Biochemist: The target is an Hpt domain-containing protein from an unclassified Arthrobacter, possibly just one domain of it: MRAVTVPERRRLPLVDRETLDRLQDHLDHPTAVRSFVLEFVQAWDERYLRLSTDIEQCNSVSALDAILSIKTTSTMVGAVRLAQLASGVEDLIRVDEFSAAAELLPRLNSCALETTEELLLGGEAASDEETPG

The starting design is an 80-residue minibinder: SEEEEREKQIKFIAQILEGVEFEQYAREYPEDKEIEGSVSLEGNIVRVVIDVRDGDYVERFITEYKAEPFLKLFRRIVNQ

Structure prediction before any mutation:
């Protein structure tokens, strides 16, 4: 369904704080965003392994489900760069270009690891509300 | 009801997804192009449509998401 290409995008941030703010506003719960971030981070290795395995096996149905899970959860936590890479992998899976999709997996994983580091710093250490004292 | 709560949660997820897609296109296109977003729900599938207009010419971008992976997480967090 992506017959029309988007112009090459400028560098996206690893985390879009506006998305996290929307999530926080909806939840009206002080720790909920942190919980979403922690669950995303903790689930990454399993999601990545599932995706990698499905691509290796050229399993179109399972690979698509795995990448859509990554894209949706990444988008929801503001991991916009990861979501953009996931969309690229999704496009390749939809046309059964599994070799090309596999070539993107190291980039996807590296982006996810950088993203989780930034999410954890923002989620766990973001509050220097109590300055040195 | 549980069905009403699930539908509200899916609508919330859909709104977030549309917002993210809209902002990505808004950042990449010149300000003189008109950008419109819409979202539709078909069961667990969220379909986001972004239209970028330049006069009579429109480019349409469609992205699909599955709500279920996040909905399950969302429910666990809200209920705890």
């Amino acid at each position: 369904m992506r017959a029309v290409t988007v112009p090459e995008r400028r560098r996206l941030p690893l985390v879009d704080r506006e998305t996290l703010d929307r999530l926080q506003d909806h939840l009206d719960h002080p720790t909920a965003v942190r919980s979403f971030v922690l669950e995303f981070v903790q689930a990454w290795d399993e999601r990545y392994l599932r995706l990698s395995t499905d691509i290796e096996q050229c399993n179109s149905v399972s690979a698509l489900d795995a990448i859509l899970s990554i894209k949706t959860t990444s988008t929801m936590v503001g991991a916009v760069r990861l979501a953009q890479l996931a969309s690229g992998v999704e496009d390749l899976i939809r046309v059964d270009e599994f070799s090309a999709a596999a070539e993107l997996l190291p980039r996807l994983n590296s982006c996810a690891l950088e993203t989780t580091e930034e999410l954890l710093l923002g989620g766990e250490a973001a509050s220097d509300e109590e300055t040195p004292g | 009801s549980e069905e009403e709560e699930r539908e509200k949660q899916i609508k919330f997820i859909a709104q977030i997804l549309e917002g993210v897609e809209f902002e990505q296109y808004a950042r990449e296109y010149p300000e003189d192009k008109e950008i419109e977003g819409s979202v539709s729900l078909e069961g667990n599938i969220v379909r986001v449509v972004i239209d970028v207009r330049d006069g009579d010419y429109v480019e349409r971008f469609i992205t699909e998401y599955k709500a279920e992976p996040f909905l399950k997480l969302f429910r666990r967090i809200v209920n705890q």

Where do they meet?

Structural biologist: On a mostly helical surface. The binder's first helix lies against target T19, R22, L23, H26, T75 and M76. Its third strand runs past target D65, L68, K71 and T72, and its second helix covers target L27, S35, F36 and E39. All structures and outcomes here come from prediction, not from measured affinities.

Biochemist: Take Y57F with K66N, both in the third strand. Y57 has no lasting target contact, while K66 forms a salt bridge with target D65, touches L68 and hydrogen-bonds to T72 through the backbone. What happens?

Structural biologist: The predicted effect is positive, and this design becomes the template for further changes. N66 hydrogen-bonds to target D65 and keeps the backbone bond, while F57 stays off the interface. Elsewhere, binder I16 gains target L23 as binder F12 loses it, and binder E28 lets go of target R9. A compact amide may suit the site, but neither change is isolated.

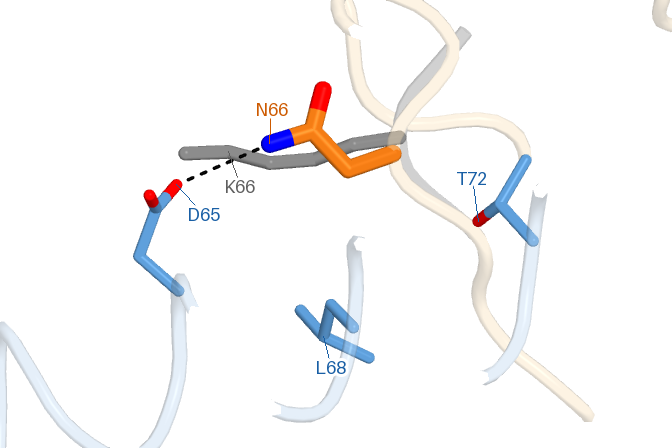
K66N beside target D65, L68 and T72, with the old side chain gray, the new one orange and target residues blue. In every panel, a dashed line is a polar contact in that particular model; some don't hold up in repeat predictions, and the text doesn't count them.

Biochemist: What about I16F in the first helix, where the isoleucine rests against target L23 and M76?

Structural biologist: This has a positive predicted effect and gives the new template. F16 keeps both partners and adds target T19 and R22, though binder V20 loses T19. The broad ring probably fills this largely nonpolar patch more completely.

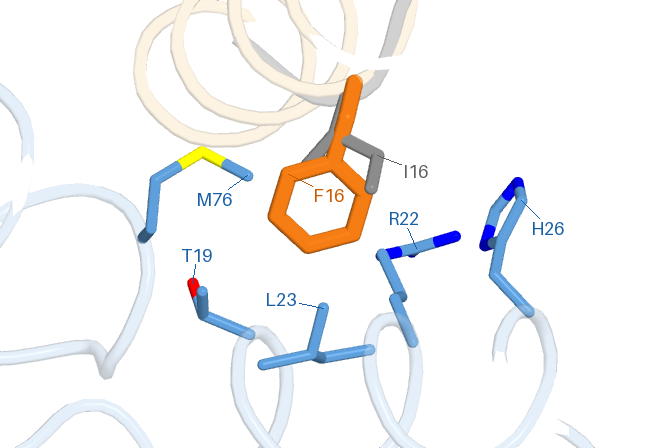
I16F with target T19, R22, L23, H26 and M76.

Biochemist: In the third strand, T63 only grazes target K71. How does T63N fare?

Structural biologist: The predicted effect is neutral, so the template stays. N63 lies against target K71 and hydrogen-bonds to it, while binder I77 loses target F36. An exposed hydrogen bond may earn little because it replaces bonds to water.

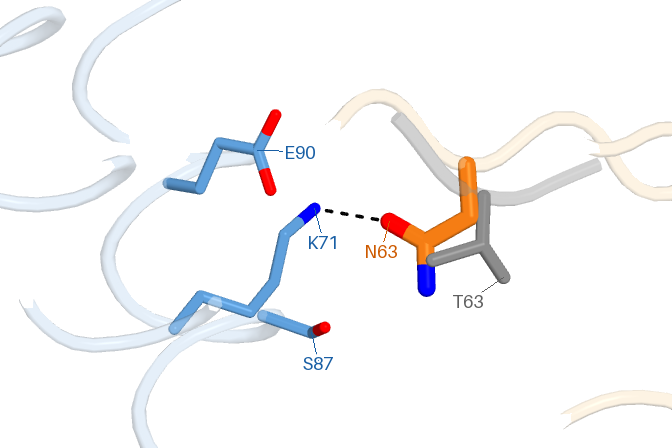
T63N near target K71, S87 and E90.

Biochemist: Now F16L with Y29W. F16 covers target T19, R22, L23 and M76, and Y29, in a loop, has no regular partner.

Structural biologist: The pair's predicted effect is strongly negative, and neither is kept. L16 retains only target M76, while W29 reaches target V4. Losing the ring's coverage is the likely cause, consistent with isoleucine also doing less well, though the tryptophan could contribute.

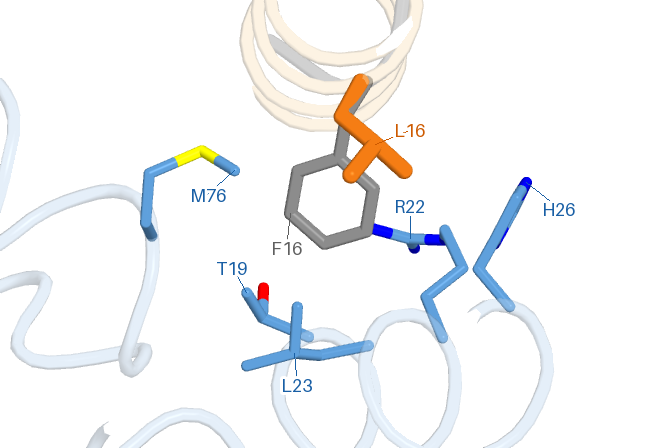
F16L among target T19, R22, L23, H26 and M76.

Biochemist: And N66S? The asparagine hydrogen-bonds to target D65, touches L68 and has its backbone bond to T72.

Structural biologist: Here the predicted effect is negative, so N66 remains. Serine keeps only the backbone bond. It is polar too, but apparently too short to reach target D65 and L68.

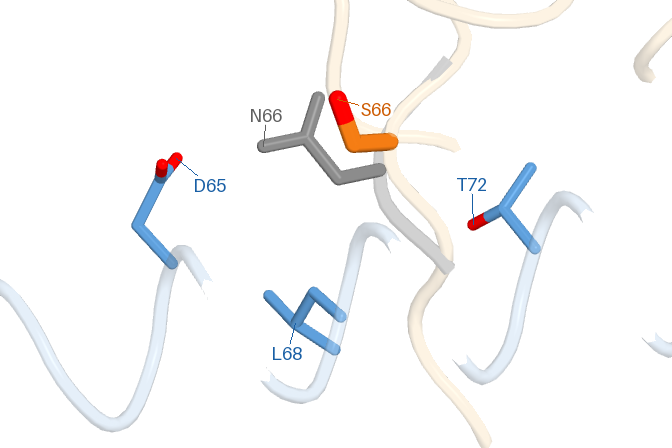
N66S beside target D65, L68 and T72.

Biochemist: Consider Q24E with Y65N. Q24, in the first helix, brushes target V80, and Y65, in the third strand, lies across target K71, T72 and T75.

Structural biologist: The template stands, because the predicted effect is strongly negative. E24 has no lasting contact. N65 touches and hydrogen-bonds to target T72 but gives up K71 and T75. I suspect a small amide cannot replace the ring's broad surface, although the added charge at binder position 24 may also matter.

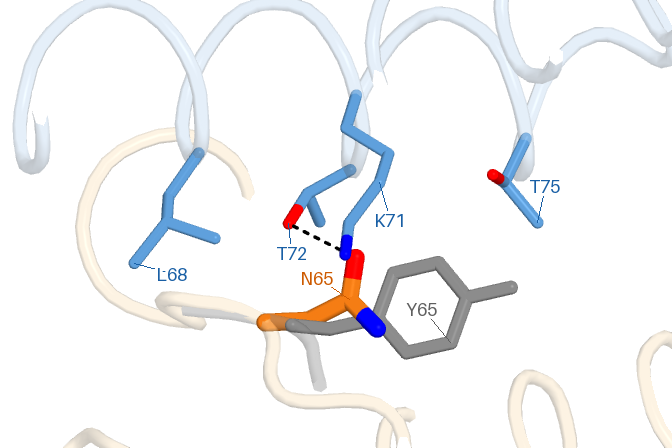
Y65N with target L68, K71, T72 and T75.

Biochemist: What does Y65P do alone, replacing that same tyrosine against target K71, T72 and T75?

Structural biologist: Its predicted effect is negative by a wide margin, and Y65 stays. The binder can no longer be placed reliably on the target. Proline removes the aromatic ring and lacks a backbone NH, so it may also distort a strand whose neighboring residues make backbone bonds to the target.

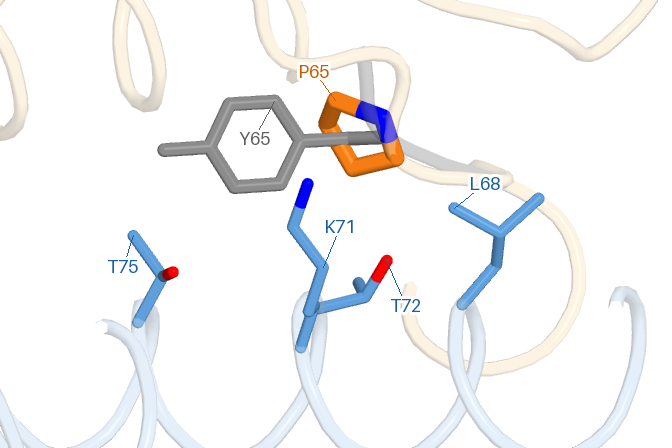
Y65P near target L68, K71, T72 and T75.

Biochemist: Q80 ends the binder chain and makes no consistent target contact. What about Q80T?

Structural biologist: There is essentially no predicted effect, and the template is unchanged. Threonine finds no partner either, as one might expect of a loose terminus.

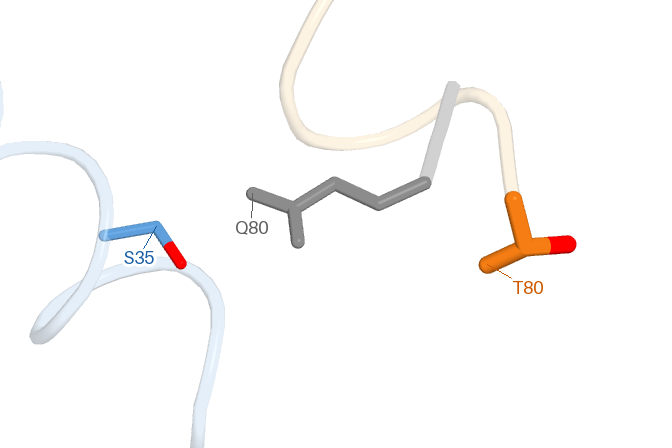
Q80T with target S35.

Biochemist: Next is E23M with F70A. E23, in the first helix, skims target R22, and F70, in the second, sits against target F36 and M76.

Structural biologist: Together they have a strongly positive predicted effect, making this the template. M23 lies along target E18 and R22, while A70 keeps M76 and loses F36. Methionine removes a negative charge near target E18, and alanine might let the helix settle closer. Both are inferences, and the credit cannot be divided.

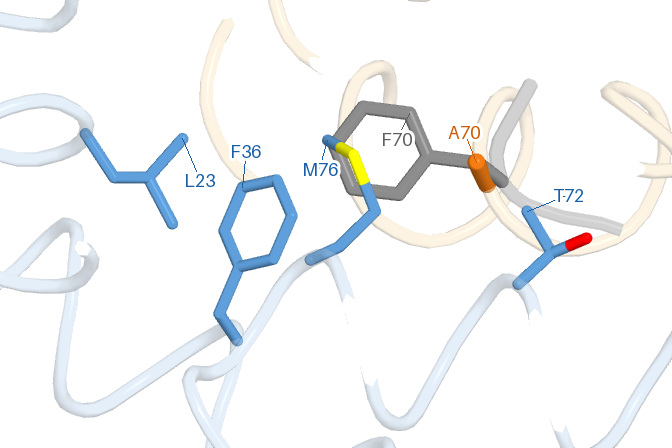
F70A among target L23, F36, T72 and M76.

Biochemist: How about N66L with I77L? N66 engages target D65, L68 and T72, and I77, in the second helix, touches target A32, S35 and F36.

Structural biologist: The predicted effect is sharply negative, and both are dropped. No dependable binding arrangement emerges, so there are no new contacts to read. Leucine's side chain cannot hydrogen-bond to target D65, and its different branching may fit poorly at binder position 77. Either could be responsible.

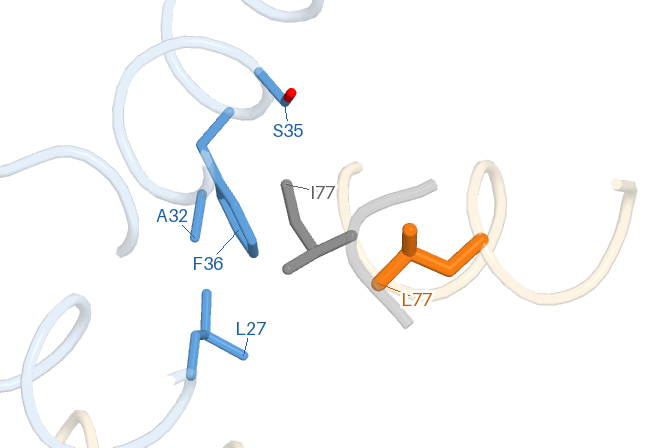
I77L, laid onto the earlier design's pose, with target L27, A32, S35 and F36.

Biochemist: M23 rests along target E18 and R22. What comes of M23Q?

Structural biologist: A neutral predicted effect, so methionine stays. Glutamine makes only a glancing contact with target E18, which suggests methionine's packing is not essential. Both residues are uncharged, so it remains open whether removing the glutamate helped earlier.

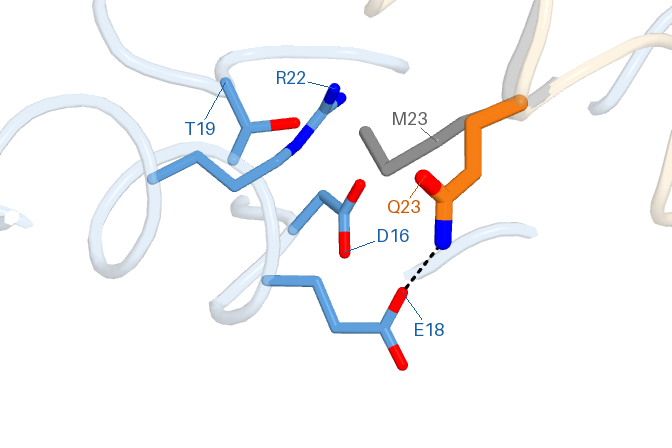
M23Q near target D16, E18, T19 and R22.

Biochemist: And F12K in the first helix, where the phenylalanine leans on target H26?

Structural biologist: The predicted effect is positive, and K12 enters the template. It still touches target H26 and adds a backbone hydrogen bond to it. Binder F16 gains target H26, binder M23 gains target T19 and binder I77 gains target H29, while binder R76 loses its packing against target E39. A flexible side chain may let the binder seat itself better.

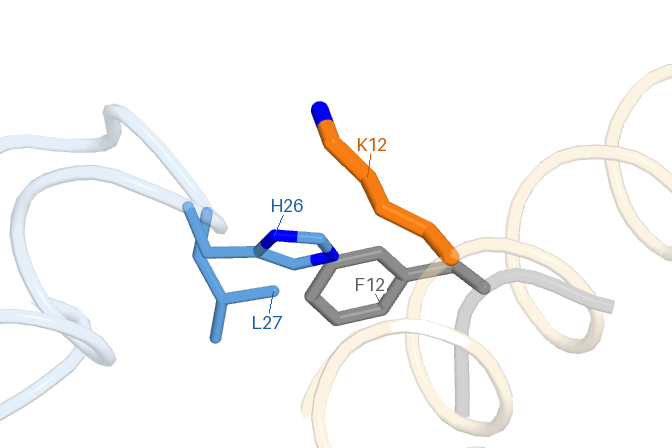
F12K beside target H26 and L27.

Biochemist: In this template M23 touches target E18, T19 and R22. What does M23Q do here?

Structural biologist: Again the predicted effect is negligible, and M23 is retained. Glutamine holds only target R22, so methionine's extra contacts seem to count for little.

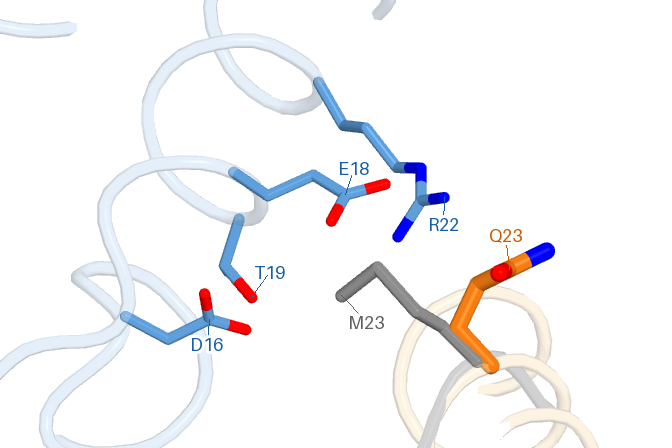
M23Q with target D16, E18, T19 and R22.

Biochemist: V78, in the second helix, is just within reach of target H29. What about V78L?

Structural biologist: Valine stays, since the predicted effect is negative. L78 has no lasting target contact, binder L17 loses target M76, and binder N66 loses target L68. The larger side chain may shift the binder's own packing, but the local contacts do not explain the result.

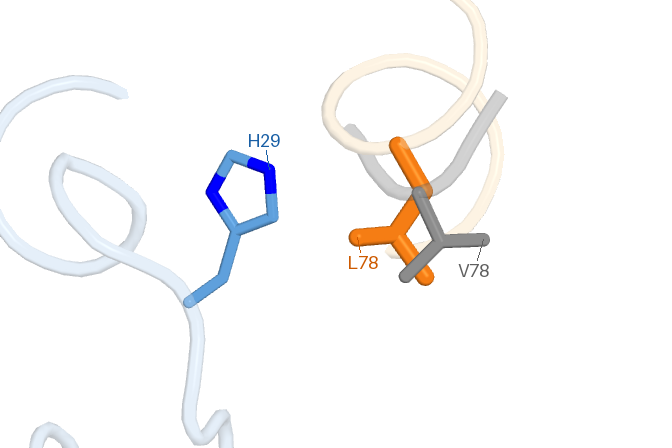
V78L near target H29.

Biochemist: Take Q15E with Y65E. Q15, in the first helix, grazes target H26, and Y65 spans target K71, T72 and T75.

Structural biologist: That brings a large negative predicted effect, and neither is carried forward. E15 still only grazes target H26. Binder E65 loses the tyrosine's contacts and sits near target D65, a like charge. Binder N66 loses its hydrogen bond to that aspartate, and binder E64 its salt bridge with target R94. Repulsion probably compounds the missing ring, though Q15E may share responsibility.

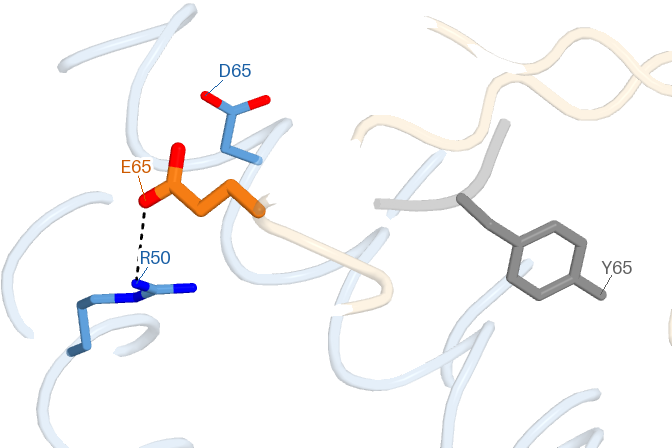
Y65E with target R50 and D65, the old binder laid onto the new pose.

Biochemist: What of Y29F, at the loop tyrosine with no regular target partner?

Structural biologist: The predicted effect is neutral, leaving the template as it is. Phenylalanine also stays clear of the target, so the hydroxyl appears unimportant to the interface.

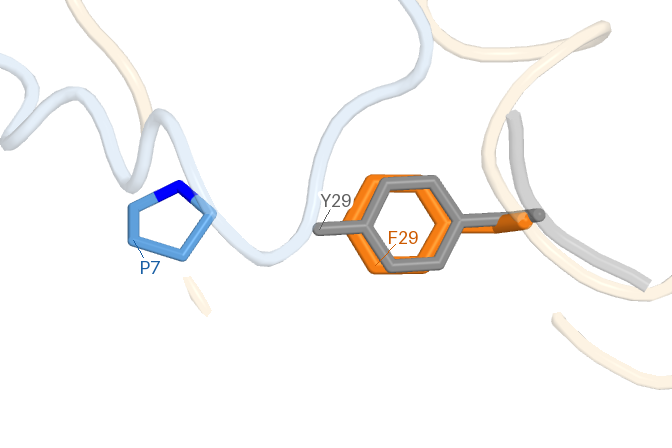
Y29F with target P7.

Biochemist: Then L17V with E21K, both in the first helix. L17 nestles against target T75 and M76, while E21 has no consistent contact.

Structural biologist: Their predicted effect is strongly negative, so both are discarded. V17 scarcely reaches target T75 and M76, K21 finds no partner, and binder N66 loses target L68. Valine is shorter and less suited to helices, which probably loosens the fit, but the charge reversal cannot be excluded.

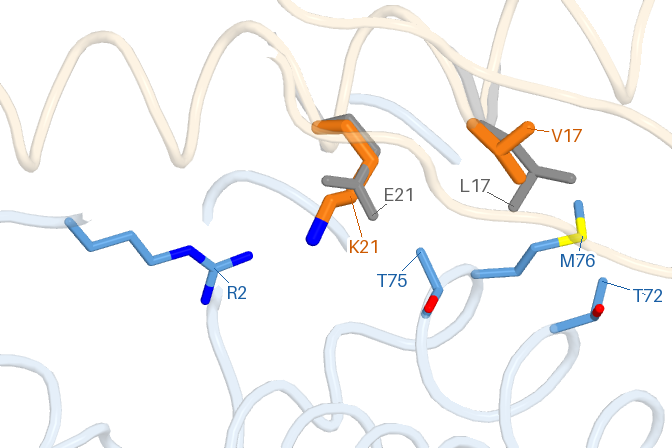
L17V and E21K with target R2, T72, T75 and M76.

Biochemist: Which design is best overall?

Structural biologist: The one carrying F12K, I16F, E23M, Y57F, K66N and F70A. Its modelled interface is confident, and relative to the start the predicted effect is strongly positive. Its sequence is: SEEEEREKQIKKIAQFLEGVEFMQYAREYPEDKEIEGSVSLEGNIVRVVIDVRDGDFVERFITEYNAEPALKLFRRIVNQ

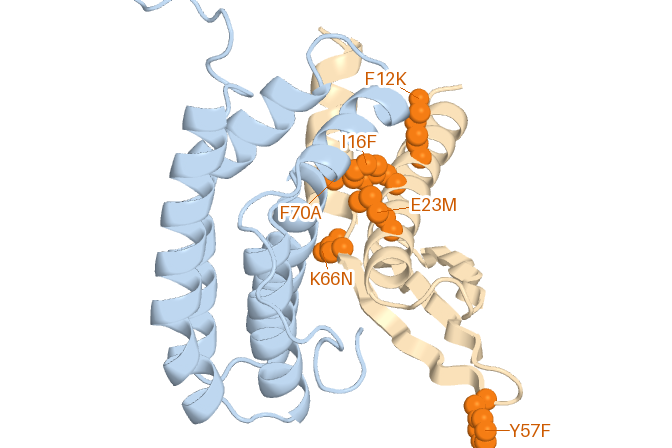
The final complex, with the target pale blue, the binder pale orange and side chains that differ from the start as orange spheres.

Biochemist: So what does this target want from a binder?

Structural biologist: The predictions favor broad nonpolar coverage around target L23, T75 and M76, from an aromatic ring at binder position 16 and probably a full-length leucine at 17. In the binder's strand, they favor tyrosine at 65 across target K71, T72 and T75, and asparagine at 66 reaching target D65, with backbone bonds from binder positions 64 and 66 to target K71 and T72.

In the binder's second helix, L73, F74 and I77 cover the surface around target L27 and F36. Alanine at binder position 70 is favored together with an uncharged residue at 23, where methionine and glutamine do about equally well. Lysine is preferred to phenylalanine at binder position 12, beside target H26.

The predictions argue against proline at binder position 65, serine at 66 and leucine at 78. Less certainly, because those changes come in pairs, they discourage shrinking 16 or 17, a small polar or acidic residue at 65, and leucines at 66 and 77. Conservative changes at the binder's periphery, such as Y29F and Q80T, offer little predicted benefit.